# Nanobody substitutions at an acidic surface of an MGMT family protein

A glutamate on a short helix, with other acidic residues close by, marked the site on the target, an MGMT family protein from Glycomycetaceae. The binder was a 125-residue nanobody. Every structure and binding outcome described here was computed, and none rests on a measurement.

Target sequence: MQEHEWSEQVEEVLNRLPEGTWTSYGELAELVGTGPRQVARFLAQGYGVANAFRVLRSNGTVSDGFRWSNPTYPDVHDALRCAGIRLSTNRVADSAQRLDAEELRELLKPDFEAHS

Starting nanobody: QVQLVESGGGLVQTGGSLRLSCAASGRTFSIDVMGWFRQAPGKEREFVSSINLKWNLKFYANSVKGRFTISRDNAKNTVYLQMNSLKAEDTAVYYCAATENGSIRLRSPEEADYWGQGTQVTVSS

Predicted structure:
Amino acid sequence: MQEHEWSEQVEEVLNRLPEGTWTSYGELAELVGTGPRQVARFLAQGYGVANAFRVLRSNGTVSDGFRWSNPTYPDVHDALRCAGIRLSTNRVADSAQRLDAEELRELLKPDFEAHS
Amino acid sequence: QVQLVESGGGLVQTGGSLRLSCAASGRTFSIDVMGWFRQAPGKEREFVSSINLKWNLKFYANSVKGRFTISRDNAKNTVYLQMNSLKAEDTAVYYCAATENGSIRLRSPEEADYWGQGTQVTVSS
């Protein structure tokens, strides 16, 4: 059984991702004090985790193991574009839009503006 | 074009406080991030702090965390740097900087599209 404290932090920070941003498994793991593989396993098993599709490999690619929980959802690359994330012709997300662990921590502070 | 005007620099004792202001004017709707850099004599210009204006997303250099706070005036294109617990090592010319469209952060001088003229901060014992 995973520690519910860090999984709740992951859910909260992903709920607060600003439009046009993404993050990586490694950055989430650094934020909450666990390993990237533990974060990936949690996201693959969690139901209704907001913005889970916006968690990518550090190089900006969708994880090979990514699956939607609902099979009627669109192609993940189309969903990323609709979320305002720029993709190269090779489907690599723009690194300028990635939030690192320190920036993710800012999303959890009370003065953060969750919408724009 | 965008103009940045700093104010609030001066002489202060160790342990004291100063508040810097940076007002942006001109074509400011395109500014995504504003921030502060500093340059001490004989050193390279270094990052101090930045704020993303859309989400109030803030970042700080390790040397100033817990002592400096960046904020902005919601009604104006003005950003503030509150500097507390000042040390001699904080002595520098402080520059306001800004960058345009598509940026979520400003961390290095090369990323800045606009610079202010600089304001001197001197921390004395």

Residues are numbered sequentially along each chain, without an antibody numbering scheme. In the starting model, that glutamate, target Glu103, lay against binder Phe59 in CDR2 and formed a salt bridge with binder Arg105 in CDR3. Binder Trp55 rested on target Pro18, Glu19 and Phe112, and framework Lys65 paired with target Glu102. Each variant was made by substitution in the running best, initially the starting nanobody, and compared with it.

## Variant 1: T99E and N101G

Binder Thr99 and Asn101, both in CDR3, had no consistent contact with the target. The variant scored below the running best and could not be placed reliably. No direct contact explained this, although added negative charge may have suited the acidic site poorly, and glycine may have loosened the loop.

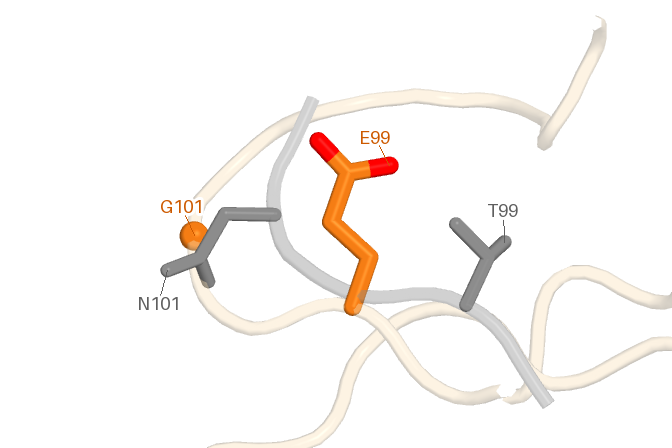
T99E and N101G, with no target residue near enough to draw; close-ups show old side chains in gray, new ones in orange and target residues in blue. The close-ups each come from a single predicted structure, whose polar contacts are dashed; the description keeps to bonds found in a majority of the models.

## Variant 2: K54S and I104V

Binder Lys54 in CDR2 grazed target Glu113, His115 and Ser116, while Ile104 in CDR3 lay against target Thr21, Gln97 and Leu99. The predicted effect was negative, and the binding geometry became uncertain. Losing a positive charge or altering the CDR3 packing could each have contributed.

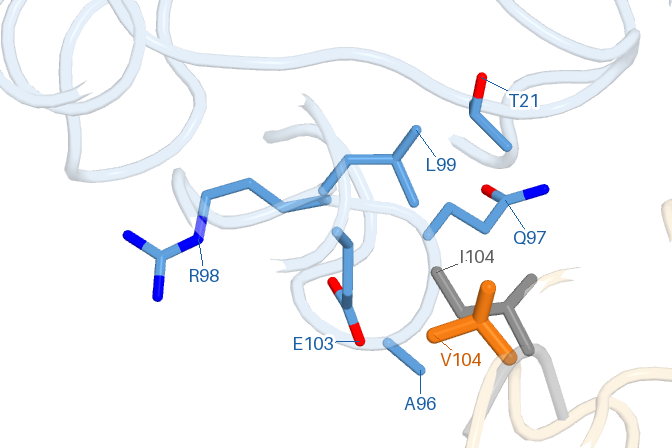
I104V, overlaid on the earlier pose, near target Thr21, Gln97 and Leu99.

## Variant 3: L57R and G102D

Binder Leu57 in CDR2 leaned on target Glu106, and the backbone of Gly102 in CDR3 hydrogen-bonded to target Arg86. A weaker binder was expected from this pair. Although both new charges looked complementary to those neighbours, no dependable complex emerged. Arginine may have fitted poorly, or aspartate may have disfavored a backbone shape open to glycine.

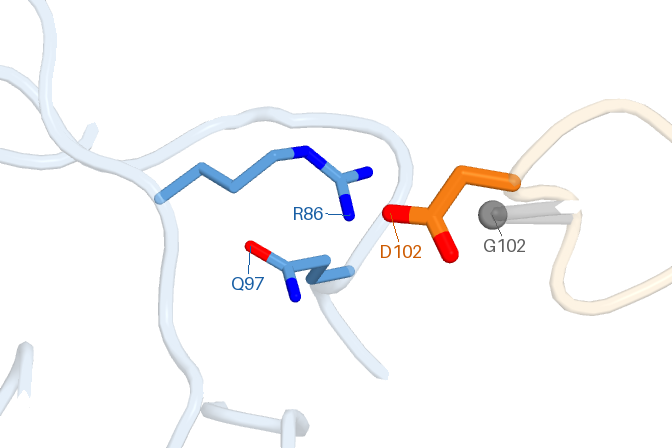
G102D, overlaid on the earlier pose, near target Arg86 and Gln97.

## Variant 4: L57V and F59K

These substitutions replaced two hydrophobic CDR2 residues, Leu57 beside target Glu106 and Phe59 beside target Glu103. The variant scored below the running best, with no well-defined pose. Valine's shorter reach and the loss of the aromatic ring may have outweighed any attraction between lysine and the glutamates.

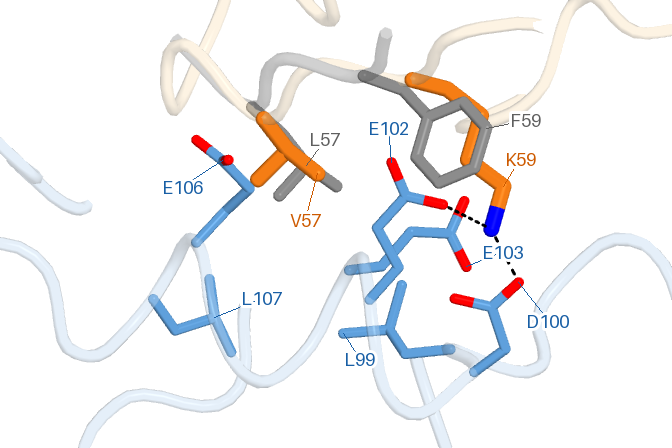
L57V and F59K among target Leu99, Glu102, Glu103 and Glu106.

## Variant 5: L57I and R105M

Binder Leu57 contacted target Glu106, and Arg105 both paired with target Glu103 and hydrogen-bonded to the backbone of target Arg98. The predicted effect was negative, and the model gave no trustworthy placement. Methionine cannot reproduce arginine's polar interactions, a plausible cause, though isoleucine's different branching could also have mattered. The starting nanobody remained the running best.

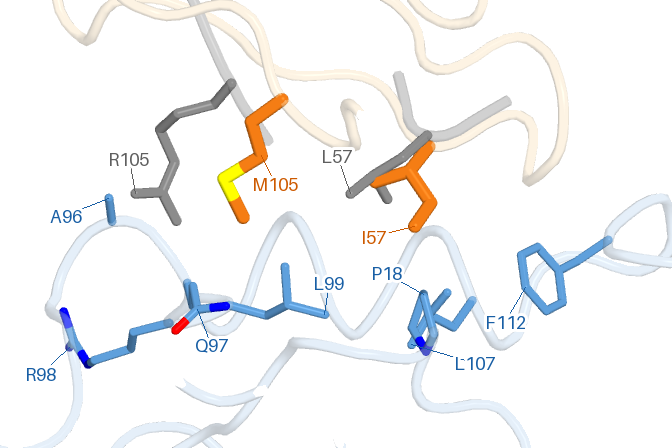
R105M and L57I near target Arg98, Leu99, Leu107 and Phe112.

## Variant 6: K58H and S103P

Binder Lys58 in CDR2 formed a salt bridge with target Asp111, whereas Ser103 in CDR3 had no regular partner. The variant scored above the running best, and both substitutions were carried forward.

His58 gave up the salt bridge and hydrogen-bonded to target Glu106 through both backbone and side chain. Pro103 made no lasting contact, but binder Leu57 reached target Phe112 and Ile104 met target Pro18. Histidine may have anchored CDR2 to the helix while proline stiffened CDR3; their contributions were not separated.

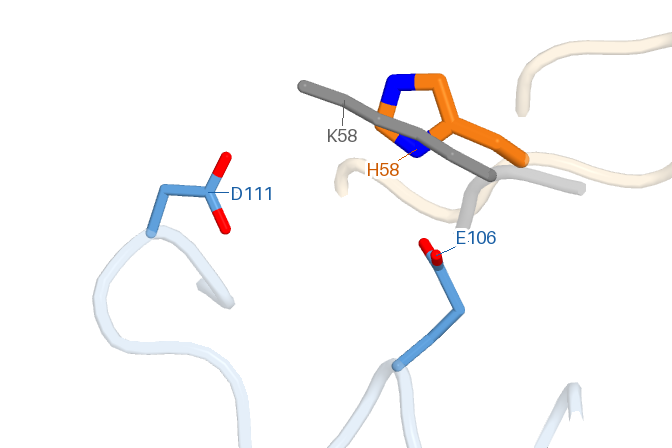
K58H with target Glu106 and Asp111.

## Variant 7: F59Y

The ring of binder Phe59 rested against target Glu103. With tyrosine there, the nanobody was expected to be a stronger binder, and it became the running best.

Tyr59 kept the ring contact and added a hydrogen bond to Glu103. The pose shifted, removing contacts of binder Trp55 with target Ala114 and binder Leu57 with target Phe112, along with a salt bridge from binder Arg107 to target Glu103. The hydroxyl, a good donor for a carboxylate, apparently more than offset these losses.

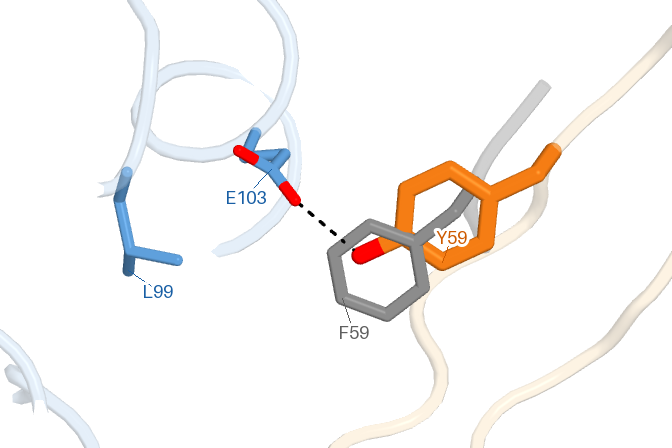
F59Y with target Leu99 and Glu103.

## Variant 8: L57M and I104L

Binder Leu57 now touched target Glu106 and Leu107, and Ile104 touched target Pro18. The predicted effect of replacing both was negative. In a shifted pose, Met57 contacted target Leu99, Glu103 and Leu107, while Leu104 only skimmed target Thr21, Ala96, Leu99 and Glu103. Both positions stayed hydrophobic, so side-chain shape probably mattered.

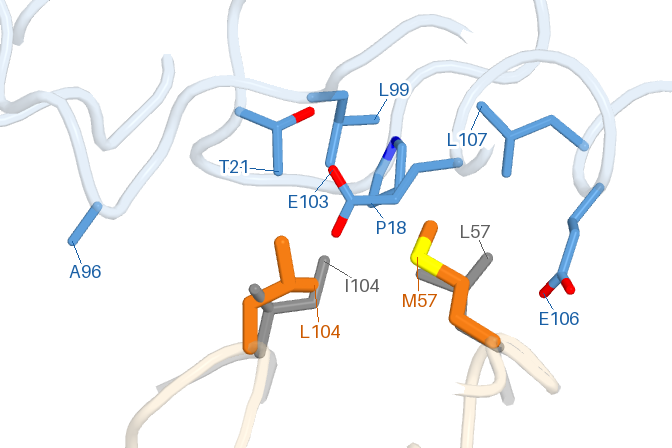
L57M and I104L near target Pro18, Leu99, Glu103, Glu106 and Leu107.

## Variant 9: N56D and I104V

Binder Asn56 in CDR2 lightly touched target Glu106 and Phe112, and Ile104 lay against target Pro18. This variant scored far below the running best and had no reliable pose. A new carboxylate near Glu106 may have been repelled, but Val104 had also appeared in an earlier unfavorable pair and could not be excluded.

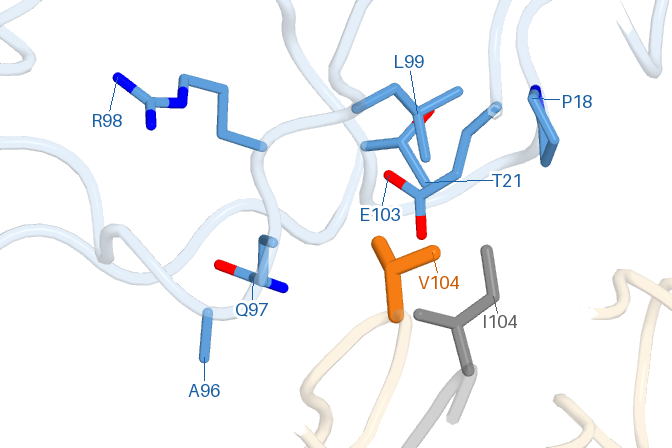
I104V near target Pro18, Thr21, Ala96 and Leu99.

## Variant 10: H58A

Binder His58 held target Glu106 with backbone and side-chain hydrogen bonds. The alanine variant was expected to be a much weaker binder, and its placement was uncertain. This single substitution suggested that a backbone contact alone was insufficient and that the position needed a polar side chain able to engage a nearby acid, as lysine and histidine had.

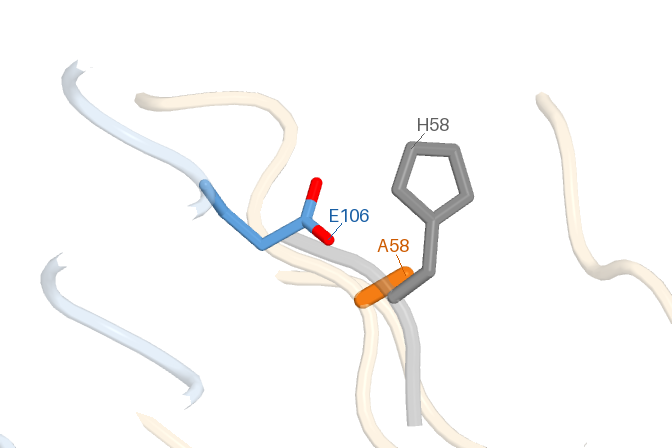
H58A beside target Glu106.

## Variant 11: K54H and I104S

Binder Lys54 had no persistent contact by this stage, and Ile104 still rested on target Pro18. The predicted effect was strongly positive, and the variant became the running best.

Ser104 hydrogen-bonded to the backbone of target Ala96, while His54 merely brushed target His115 and Ser116. The pose moved: binder Trp55 gained target Thr21 and Leu99, and binder Leu57 exchanged target Leu107 for Leu99. A small polar residue at 104 may have let CDR2 settle onto this patch, although serine was not tested alone.

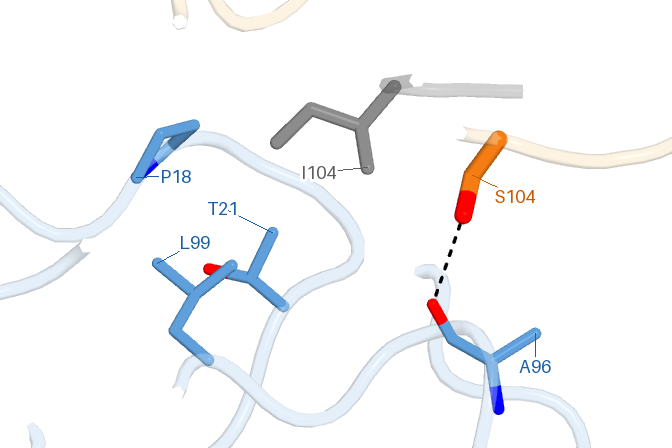
I104S near target Pro18, Thr21, Ala96 and Leu99.

## Variant 12: H54K and T99V

Binder His54 made glancing contact with target His115 and Ser116, and Thr99 had no steady partner. The variant scored above the running best and replaced it.

The restored Lys54 just reached target Pro18 and His115, and Val99 made no regular contact. Binder Pro103, however, now nestled against target Arg86, Ala96 and Gln97, possibly because valine adjusted CDR3 from within. Histidine at 54 thus seemed dispensable, pointing indirectly to Ser104 for the preceding gain.

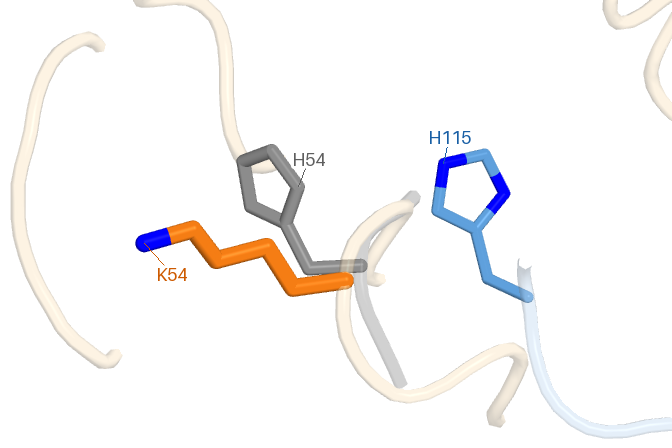
H54K beside target His115.

## Variant 13: H58I and Y59F

Binder His58 hydrogen-bonded to target Glu106, and Tyr59 to target Glu103. A much weaker binder was predicted, with no credible pose. Neither new side chain could donate a hydrogen bond to a glutamate, so the result agreed with the single substitutions at both positions.

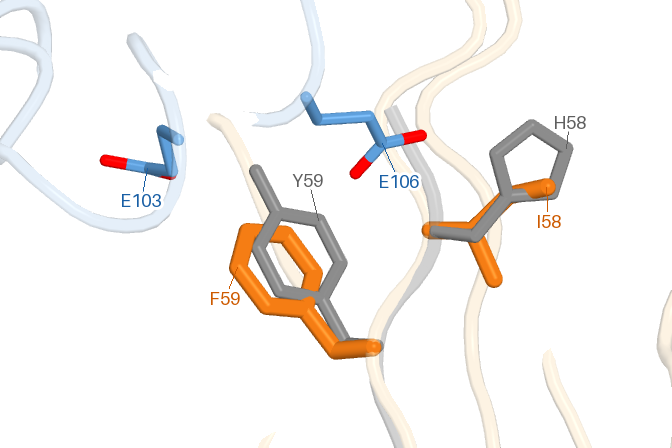
Y59F and H58I, overlaid on the earlier pose, with target Glu103 and Glu106.

## Variant 14: P103G

Binder Pro103 sat against target Arg86, Ala96 and Gln97. Glycine had a negative predicted effect and kept none of these contacts. Losing the ring probably cost both packing surface and loop rigidity.

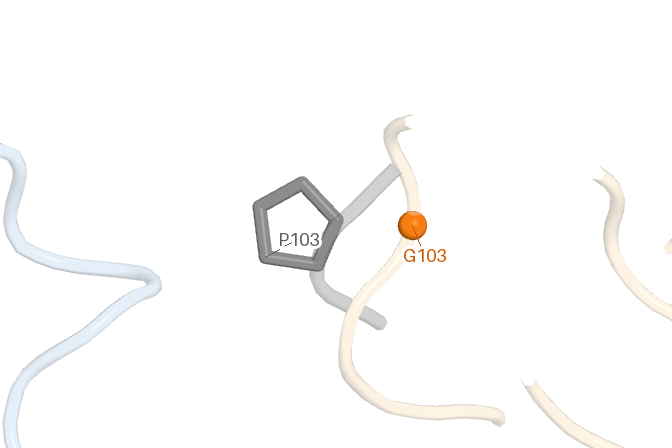
P103G, with the earlier binder overlaid on the new pose and no target residue near enough to draw.

## Variant 15: N101H

Binder Asn101 made only marginal contact with target Arg86. The variant scored about level with the running best and was not adopted. His101 found no consistent partner, as befitted a peripheral position.

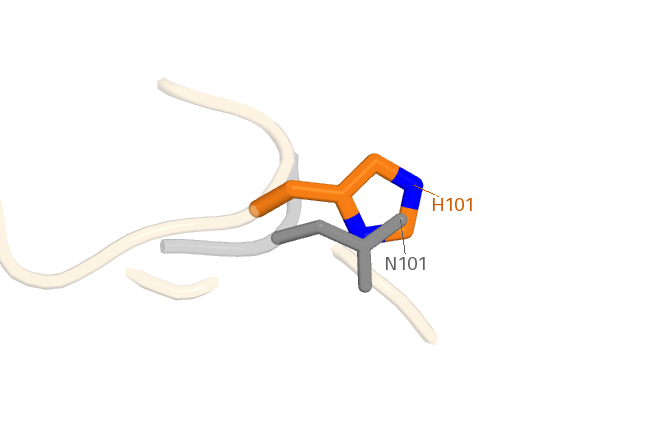
N101H, with no target residue near enough to draw.

## The resulting design and the target's preferences

Variant 12 was the best overall, carrying K58H, F59Y, T99V, S103P and I104S. It was expected to be a much stronger binder than the starting nanobody, and its interface was modelled with confidence.

Final nanobody: QVQLVESGGGLVQTGGSLRLSCAASGRTFSIDVMGWFRQAPGKEREFVSSINLKWNLHYYANSVKGRFTISRDNAKNTVYLQMNSLKAEDTAVYYCAAVENGPSRLRSPEEADYWGQGTQVTVSS

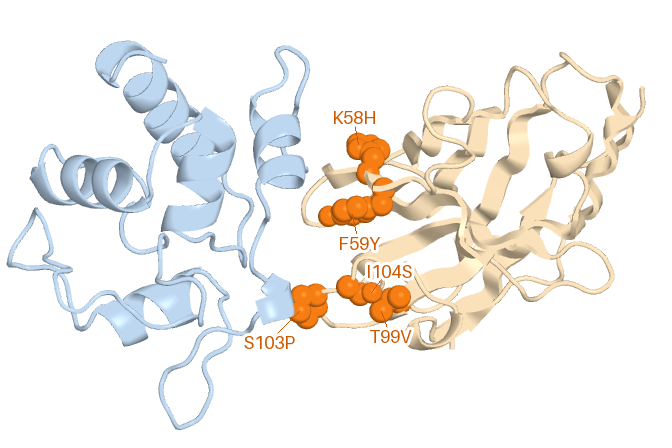
The final complex, with the target in pale blue, the binder in pale orange and side chains that differ from the start as orange spheres.

The predictions favored hydrogen-bond donors and positive charges facing the target's acidic helix: binder His58 for Glu106, Tyr59 and Arg105 for Glu103, and Lys65 for Glu102. Arg105 also bonded to the backbone of target Ala96 and Arg98. Single substitutions supported His58 and Tyr59 directly.

Beside these, binder Trp55 covered target Pro18, Thr21, Gln97 and Leu99, and Leu57 lay against target Leu99, Glu103 and Glu106. Neutral Asn56 met target Phe112, His115 and the Glu113 backbone. In CDR3, the predictions favored rigid proline at 103 and, less directly, small, polar serine at 104, although its hydrogen bond was not evident in the final model.

The predictions argued against nonpolar side chains at binder position 58, losing the hydroxyl at 59 and glycine at 103. Adding acidic residues or replacing Leu57 or Arg105 also scored poorly, though only ever alongside another substitution.